Student: The target is a transcription factor zinc-finger domain-containing protein from Cyanophyceae, possibly just one domain of it: MKPTTCPKCGSKLETLQFDDIEIERCCQCAGLWFDSLEAEQLKSIQGSEILDLGNPEENSRFDRLSKDIKCPRCRGKMLRMLDIDLYTIWYEKCTKCHGVWLDAGEFKRYKQNFQPKGVIKRAKEALRHMRQ

The starting binder is a nanobody: QVQLQESGGGLVQAGGSLRLSCVASGRIDDSYGFVWFRQAPGKERKFVAAIDPRSTIYAESVKGRFTISRDNAKNTVHLQMNSLKPEDTAVYYCHSHNRYTYDQYWGKGTQVTVSS

Predicted complex (target, then binder):
């Protein structure tokens, strides 16, 4: 059952498709819901970053730093996840259904951190940078 | 424009404790997260612990031994390291990132050496 309510701000989620993959986006805060493995699939697909509208405001009114969220699909516990590469990205993953929630702007950076053909290049670049 | 300065490293015997500090020179508020990394000679930099306003995350190898904490009034992040092992020997780096702009900042590192 697809989620209909934003776990951060309570607004409606709209369904979007890219390459026959359905995802949900909040109509107010523009955060993104991905079912299991969909974020991993979409991050490797050229052009998928258009799904992420970015942060439209300098100060997000919907940042819920002090509150844990429940999974919008199954109401399971969400764990804070950390993806570290070019950018440091905090996101949330459901322990039950394995879907993920990324705030606006986070999927673009999550995608930029992923470069299957560039992994060796990133490692060599990091080593070269640290030796300077 | 955040500058980070680590301190508290040194030489300690296995089983001992050290407390690392990371002092930020700029205004640090809830928009910033912090990460401790470490790098042993000839190895890649590895994640140790992270903190944001809501949560902490630890590498499995340090869970139960290390504690990350944050003092916003002093613009300081700490890493309390207990039950130290020789494999904890590394240069420890403080990293900060703005969760909205994604700007990132690194300290110069502090050496931790754990002897047998």
């Amino acid at each position: 059952m697809k989620p209909t309510t934003c776990p951060k701000c309570g607004s409606k989620l709209e369904t979007l498709q890219f390459d026959d993959i359905e995802i949900e986006r909040c109509c107010q805060c523009a955060g993104l819901w991905f079912d299991s493995l969909e974020a991993e699939q979409l991050k490797s697909i050229q052009g998928s970053e258009i799904l992420d509208l970015g942060n439209p405001e300098e100060n997000s009114r919907f940042d819920r730093l002090s509150k844990d969220i429940k999974c919008p699909r199954c109401r399971g516990k969400m764990l804070r996840m950390l993806d570290i590469d070019l950018y440091t990205i905090w996101y949330e993953k459901c322990t039950k259904c394995h879907g993920v929630w990324l705030d606006a702007g986070e999927f673009k950076r999550y995608k930029q951190n992923f470069q299957p053909k560039g992994v060796i290049k990133r490692a060599k670049e990091a080593l070269r940078h640290m030796r300077q | 424009q955040v500058q980070l300065q680590e301190s508290g490293g040194g030489l300690v015997q296995a089983g001992g404790s050290l407390r690392l500090s990371c002092v930020a020179s700029g205004r640090i508020d809830d928009s910033y997260g912090f990460v401790w990394f470490r790098q042993a000679p000839g190895k890649e930099r590895k994640f140790v612990a992270a903190i944001d306003p809501r949560s902490t995350i630890y590498a499995e190898s340090v869970k139960g031994r290390f504690t990350i904490s944050r003092d916003n009034a002093k613009n300081t992040v700490h890493l309390q390291m207990n039950s130290l092992k020789p494999e904890d020997t590394a240069v420890y780096y403080c990293h900060s990132h703005n969760r909205y702009t994604y700007d990132q900042y690194w300290g110069k590192g502090t050496q931790v050496t754990v002897s047998s």

With each chain numbered sequentially, how does it sit?

Tutor: All structures and binding outcomes here are computational estimates, and none has been measured. The nanobody's framework residues Phe37 and Phe47 cover target Ile84. In CDR2, Ala50, Asp52 and Ile57 surround target Trp90, and Asp52 forms a salt bridge with target Arg80. In CDR3, His97 hydrogen-bonds to Trp90, and Tyr100 to target Asp63.

Student: The substitutions are all in the nanobody. What about Arg54 to Lys and Arg99 to Lys?

Tutor: This candidate is predicted to bind better and becomes the running best. Position 54 gives up its salt bridge with target Glu92 but no longer crowds the positive Arg80. Position 99 loses its bridge to Asp63 and stays against Trp90. Reduced repulsion may help, though neither substitution is isolated.

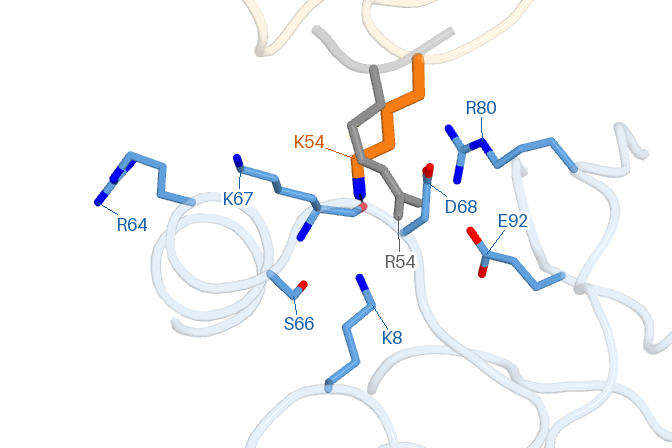
Arg54 to Lys near target Lys67, Arg80 and Glu92, with the old side chain gray, the new one orange and target residues blue. Dashes in these pictures mark polar contacts in a single prediction; a bond that most other predictions lack is treated as absent in the text.

Student: Ile51 to Lys, Asp52 to Ser, Ile57 to Thr and Gln104 to Arg?

Tutor: It is predicted to bind far worse, with no reliable placement on the target. Serine cannot replace Asp52's salt bridge, and threonine offers less hydrophobic surface where Ile57 meets target Met81, Leu82 and Trp90. Either could contribute.

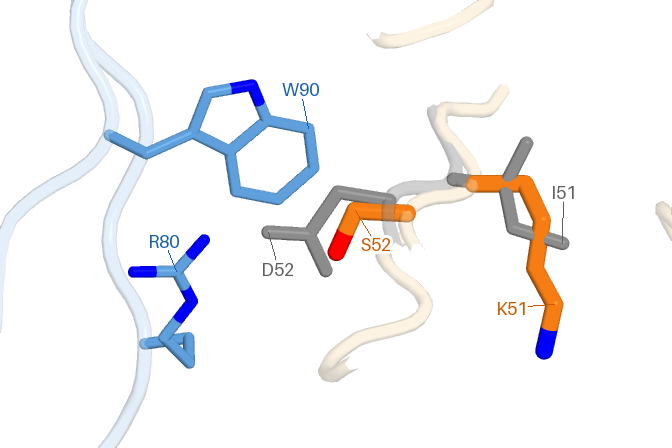
Asp52 to Ser and Ile51 to Lys, overlaid on the earlier pose by target Arg80 and Trp90.

Student: Ala50 to Val, Asp52 to Asn, Ser55 to Val and Ile57 to Leu?

Tutor: Predicted binding drops sharply, and the pose is unresolved. Asparagine keeps aspartate's shape without the charge that pairs with Arg80, while the valines may crowd Trp90 and Arg80.

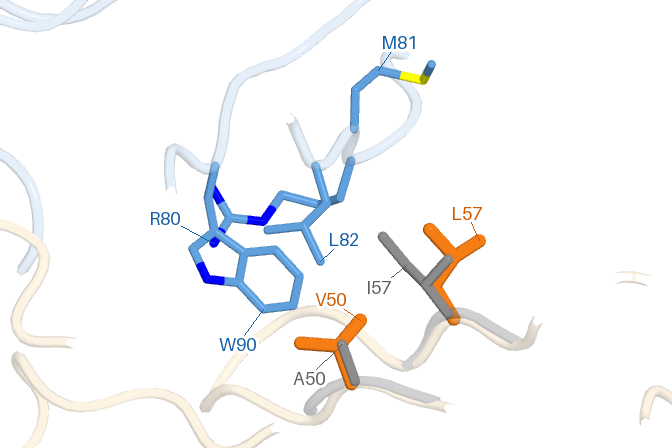
Ile57 to Leu and Ala50 to Val, overlaid on the earlier pose by target Leu82 and Trp90.

Student: Lys54 to Arg, Ser55 to Gly, Ile57 to Val and Thr101 to Ser?

Tutor: This is a poorer predicted binder. Arg54 gains salt bridges with target Glu92 and Asp103, but Gly55 only grazes Arg80 and Val57 no longer reaches Met81. Thinner packing may outweigh the new charge pairs.

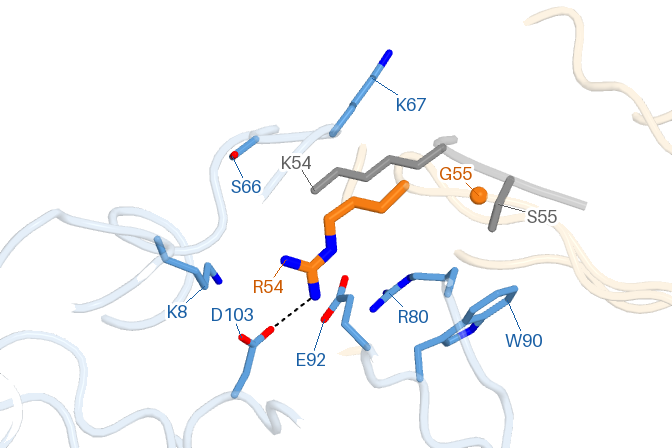
Lys54 to Arg and Ser55 to Gly near target Arg80, Glu92 and Asp103.

Student: Pro53 to Ala with Asn98 to Tyr?

Tutor: The pair is predicted to diminish binding. Neither position touches the target consistently, before or after, so the effect looks indirect. The pose shifts, and the nanobody's Lys99 leaves Trp90 for target Asp63 and Asp103, nearing the positive Lys8.

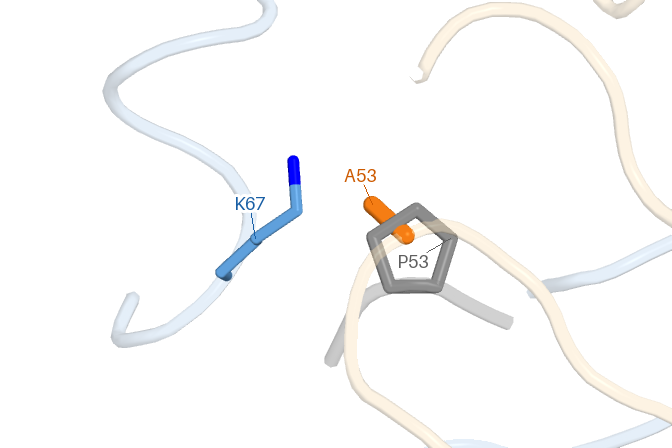
Pro53 to Ala, shown with target Lys67.

Student: Ile28 to Thr, Lys54 to Arg, Thr56 to Arg and Asn98 to Tyr?

Tutor: It is predicted to bind more weakly. Arg54 bridges to target Asp68 and Glu92 but approaches Arg80, and Lys99 leaves Trp90. The other substituted positions make no lasting contact, so the cause is unclear.

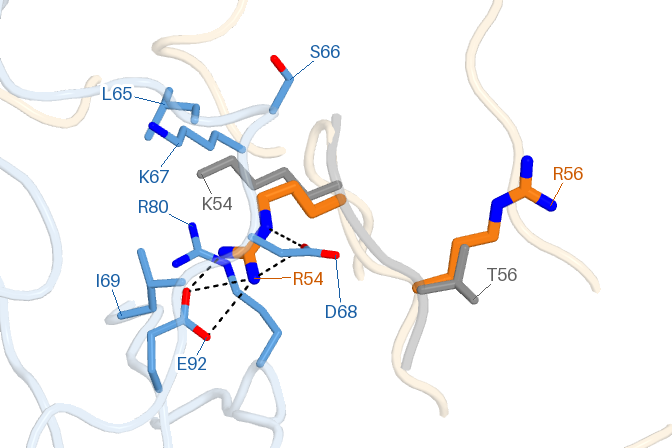
Lys54 to Arg and Thr56 to Arg, with target Asp68, Arg80 and Glu92.

Student: Ile51 to Leu, His97 to Phe, Tyr100 to Leu and Tyr102 to His?

Tutor: This is a much poorer predicted binder, lacking a dependable pose. Phenylalanine cannot make His97's hydrogen bond to Trp90, nor leucine Tyr100's to Asp63, which suggests that hydrophobic bulk alone is insufficient there.

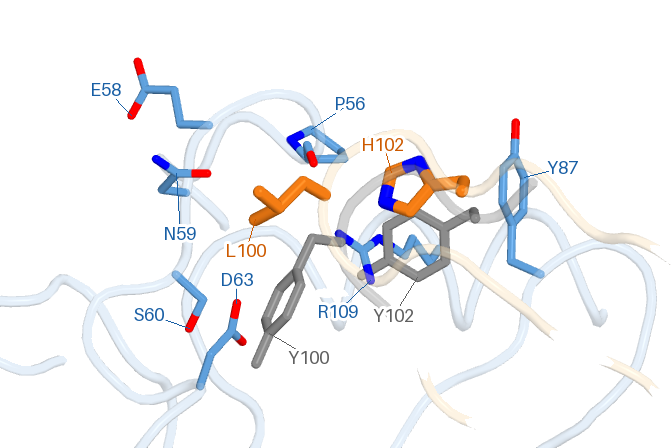
Tyr102 to His and Tyr100 to Leu, overlaid on the earlier pose by target Asp63, Tyr87 and Arg109.

Student: Pro53 to Ala, Ser55 to Ala, Thr56 to Arg and Tyr102 to Trp?

Tutor: These are predicted to boost binding, and all four enter the running best. Trp102 keeps tyrosine's contacts with target Tyr87 and Arg109, loses Pro56, and adds Ile89 and Glu106. Ala55 still rests against Arg80, while positions 53 and 56 stay clear. The pose shifts, and Lys54 pairs with Glu92. The broader ring plausibly helps, but cannot take sole credit.

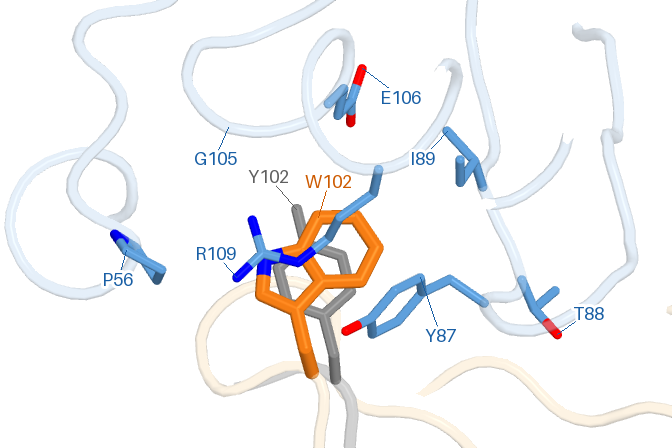
Tyr102 to Trp among target Tyr87, Ile89, Glu106 and Arg109.

Student: Ala55 to Arg, His97 to Asn, Lys99 to Gly and Tyr100 to Lys?

Tutor: It is predicted to bind far more weakly, and no trustworthy pose emerges. Glycine removes the salt bridges Lys99 now makes with target Asp103 and Glu106. The rings at 97 and 100 also go, and Arg55 would put positive charge beside Arg80.

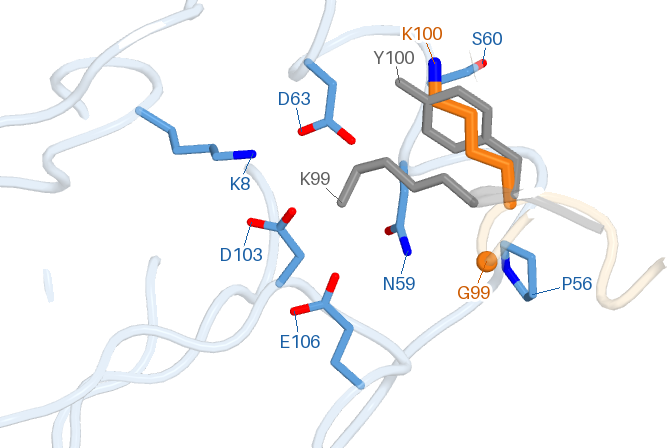
Tyr100 to Lys and Lys99 to Gly, overlaid on the earlier pose by target Asp63, Asp103 and Glu106.

Student: Lys54 to Glu, His97 to Leu, Trp102 to Tyr and Gln104 to Tyr?

Tutor: Binding is predicted to be much worse, with the placement uncertain. Glu54 might repel Glu92, and Leu97 cannot hydrogen-bond to Trp90. Gln104's hydrogen bond to the backbone of target Leu86 is also at risk.

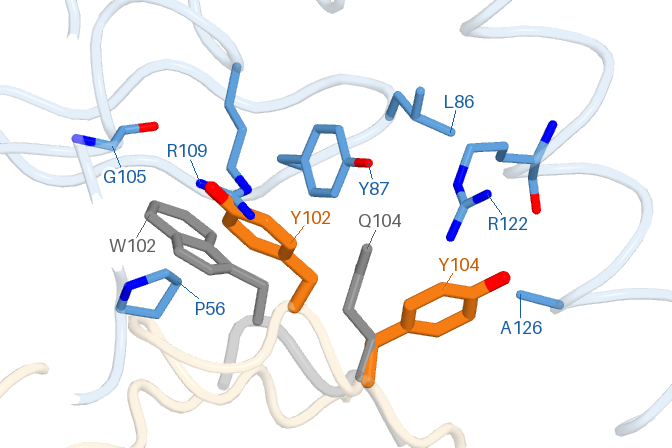
Trp102 to Tyr and Gln104 to Tyr, overlaid on the earlier pose by target Leu86, Tyr87 and Arg109.

Student: Ser31 to Asn, Ala55 to Ser, Thr101 to Ser and Trp102 to Tyr?

Tutor: They are predicted to diminish binding greatly, leaving no convincing pose. The contacts don't explain this: positions 31 and 101 have no stable target partner, and Ser55 and Tyr102 both fit in earlier designs.

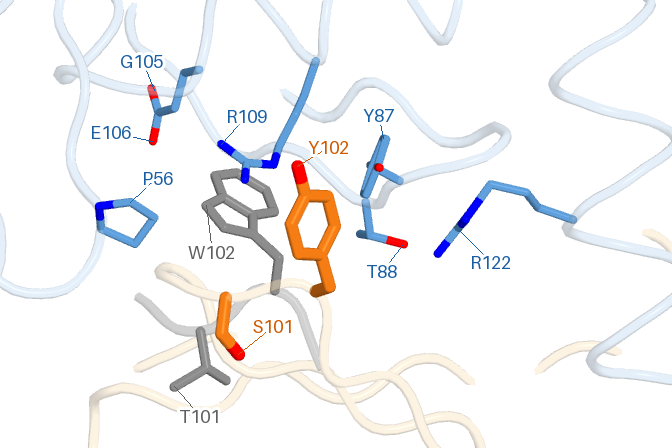
Trp102 to Tyr and Thr101 to Ser, overlaid on the earlier pose by target Tyr87, Glu106 and Arg109.

Student: Lys54 to Asn, His97 to Gln, Tyr100 to Ser and Trp102 to Tyr?

Tutor: This one is predicted to bind worse. Asn54 loses the Glu92 bridge, Gln97 hydrogen-bonds to the backbone of target Thr88 instead of Trp90, and Ser100 loses Asp63. Tyr102 covers less surface, and Lys99's salt bridges vanish as the pose shifts. The losses probably add up.

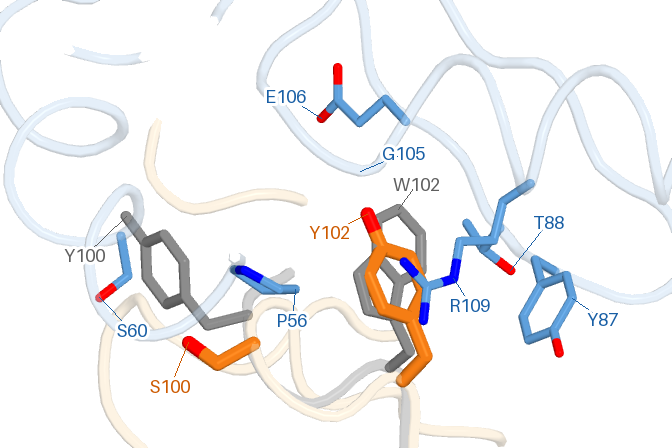
Trp102 to Tyr and Tyr100 to Ser near target Ser60, Tyr87 and Arg109.

Student: Val35 to Thr, Asp52 to Ser, Lys54 to Arg and Tyr100 to Asn?

Tutor: It is a far poorer predicted binder whose position cannot be established. Thr35 would bring a hydroxyl to the hydrophobic Ile84, Ser52 lacks the charge for Arg80, and Asn100 may fall short of Asp63.

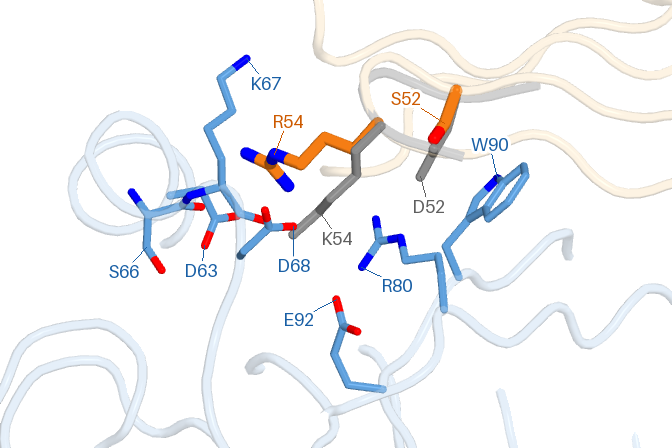
Lys54 to Arg and Asp52 to Ser, overlaid on the earlier pose by target Arg80, Trp90 and Glu92.

Student: Ala50 to Val, Lys54 to Glu, Tyr100 to Val and Trp102 to Val?

Tutor: This candidate is predicted to bind much more weakly, without a credible pose. The charge facing Glu92 is reversed, and valine could hardly fill the space of either aromatic ring in CDR3.

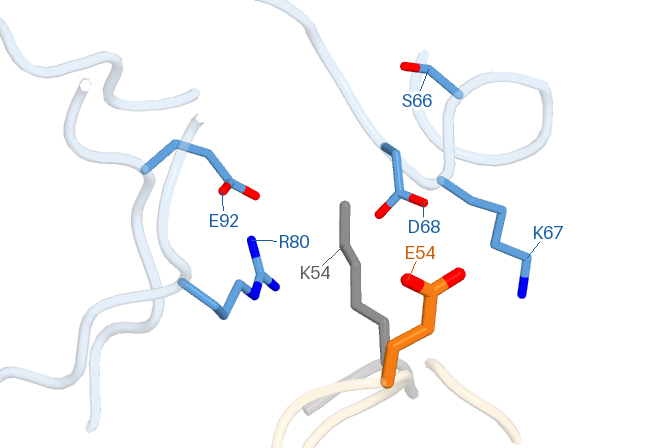
Lys54 to Glu, overlaid on the earlier pose by target Asp68, Arg80 and Glu92.

Student: Ser31 to Ala, Lys54 to Arg, Asn98 to Tyr and Trp102 to Tyr?

Tutor: It is predicted to bind about as well, so the running best stays. Arg54 keeps the Glu92 bridge and adds Asp68. Tyr102 loses Ile89 but hydrogen-bonds to the backbone of target Gly105 and Glu106. Ala31 just brushes target Leu65, and Tyr98 stays clear. Arg54 and Tyr102 therefore seem acceptable in this combination.

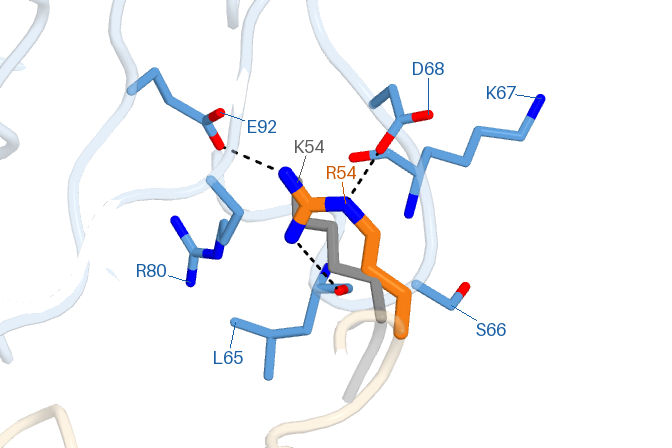
Lys54 to Arg near target Lys67, Asp68 and Glu92.

Student: Which design is best overall?

Tutor: The one carrying Ala53, Lys54, Ala55, Arg56, Lys99 and Trp102. It is predicted to bind far better than the start, with moderate confidence in its interface: QVQLQESGGGLVQAGGSLRLSCVASGRIDDSYGFVWFRQAPGKERKFVAAIDAKARIYAESVKGRFTISRDNAKNTVHLQMNSLKPEDTAVYYCHSHNKYTWDQYWGKGTQVTVSS

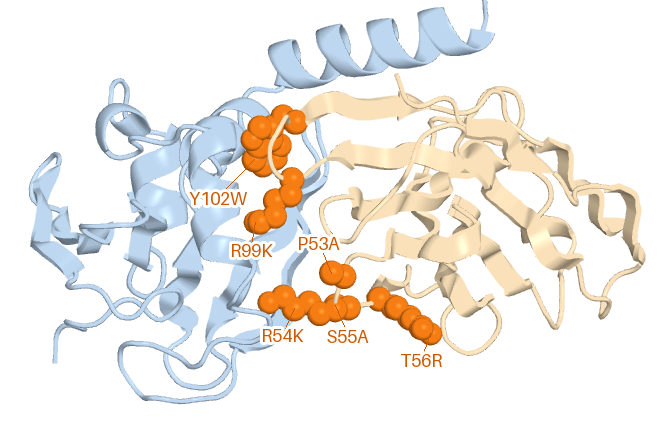
The final complex, with the target pale blue, the nanobody pale orange and side chains that differ from the start as orange spheres.

Student: What does this target want from a binder?

Tutor: The predictions favor hydrophobic cover for the target's strand residues Leu82, Ile84 and Trp90, supplied by the nanobody's Val35, Phe37, Phe47, Ala50 and Ile57. They favor Asp52 and a small residue at 55 against target Arg80, a positive residue at 54 near Glu92, and Lys99 near Asp103 and Glu106. His97, Tyr100 and Gln104 provide hydrogen bonds to Trp90, Asp63 and the Leu86 backbone. Position 102 suits a large aromatic ring against Tyr87 and Arg109.

The predictions discourage neutralizing Asp52, enlarging Ala50, making position 54 acidic, or replacing His97 or Tyr100, although each of these appears only alongside other substitutions. Extra salt bridges alone do not guarantee better predicted binding.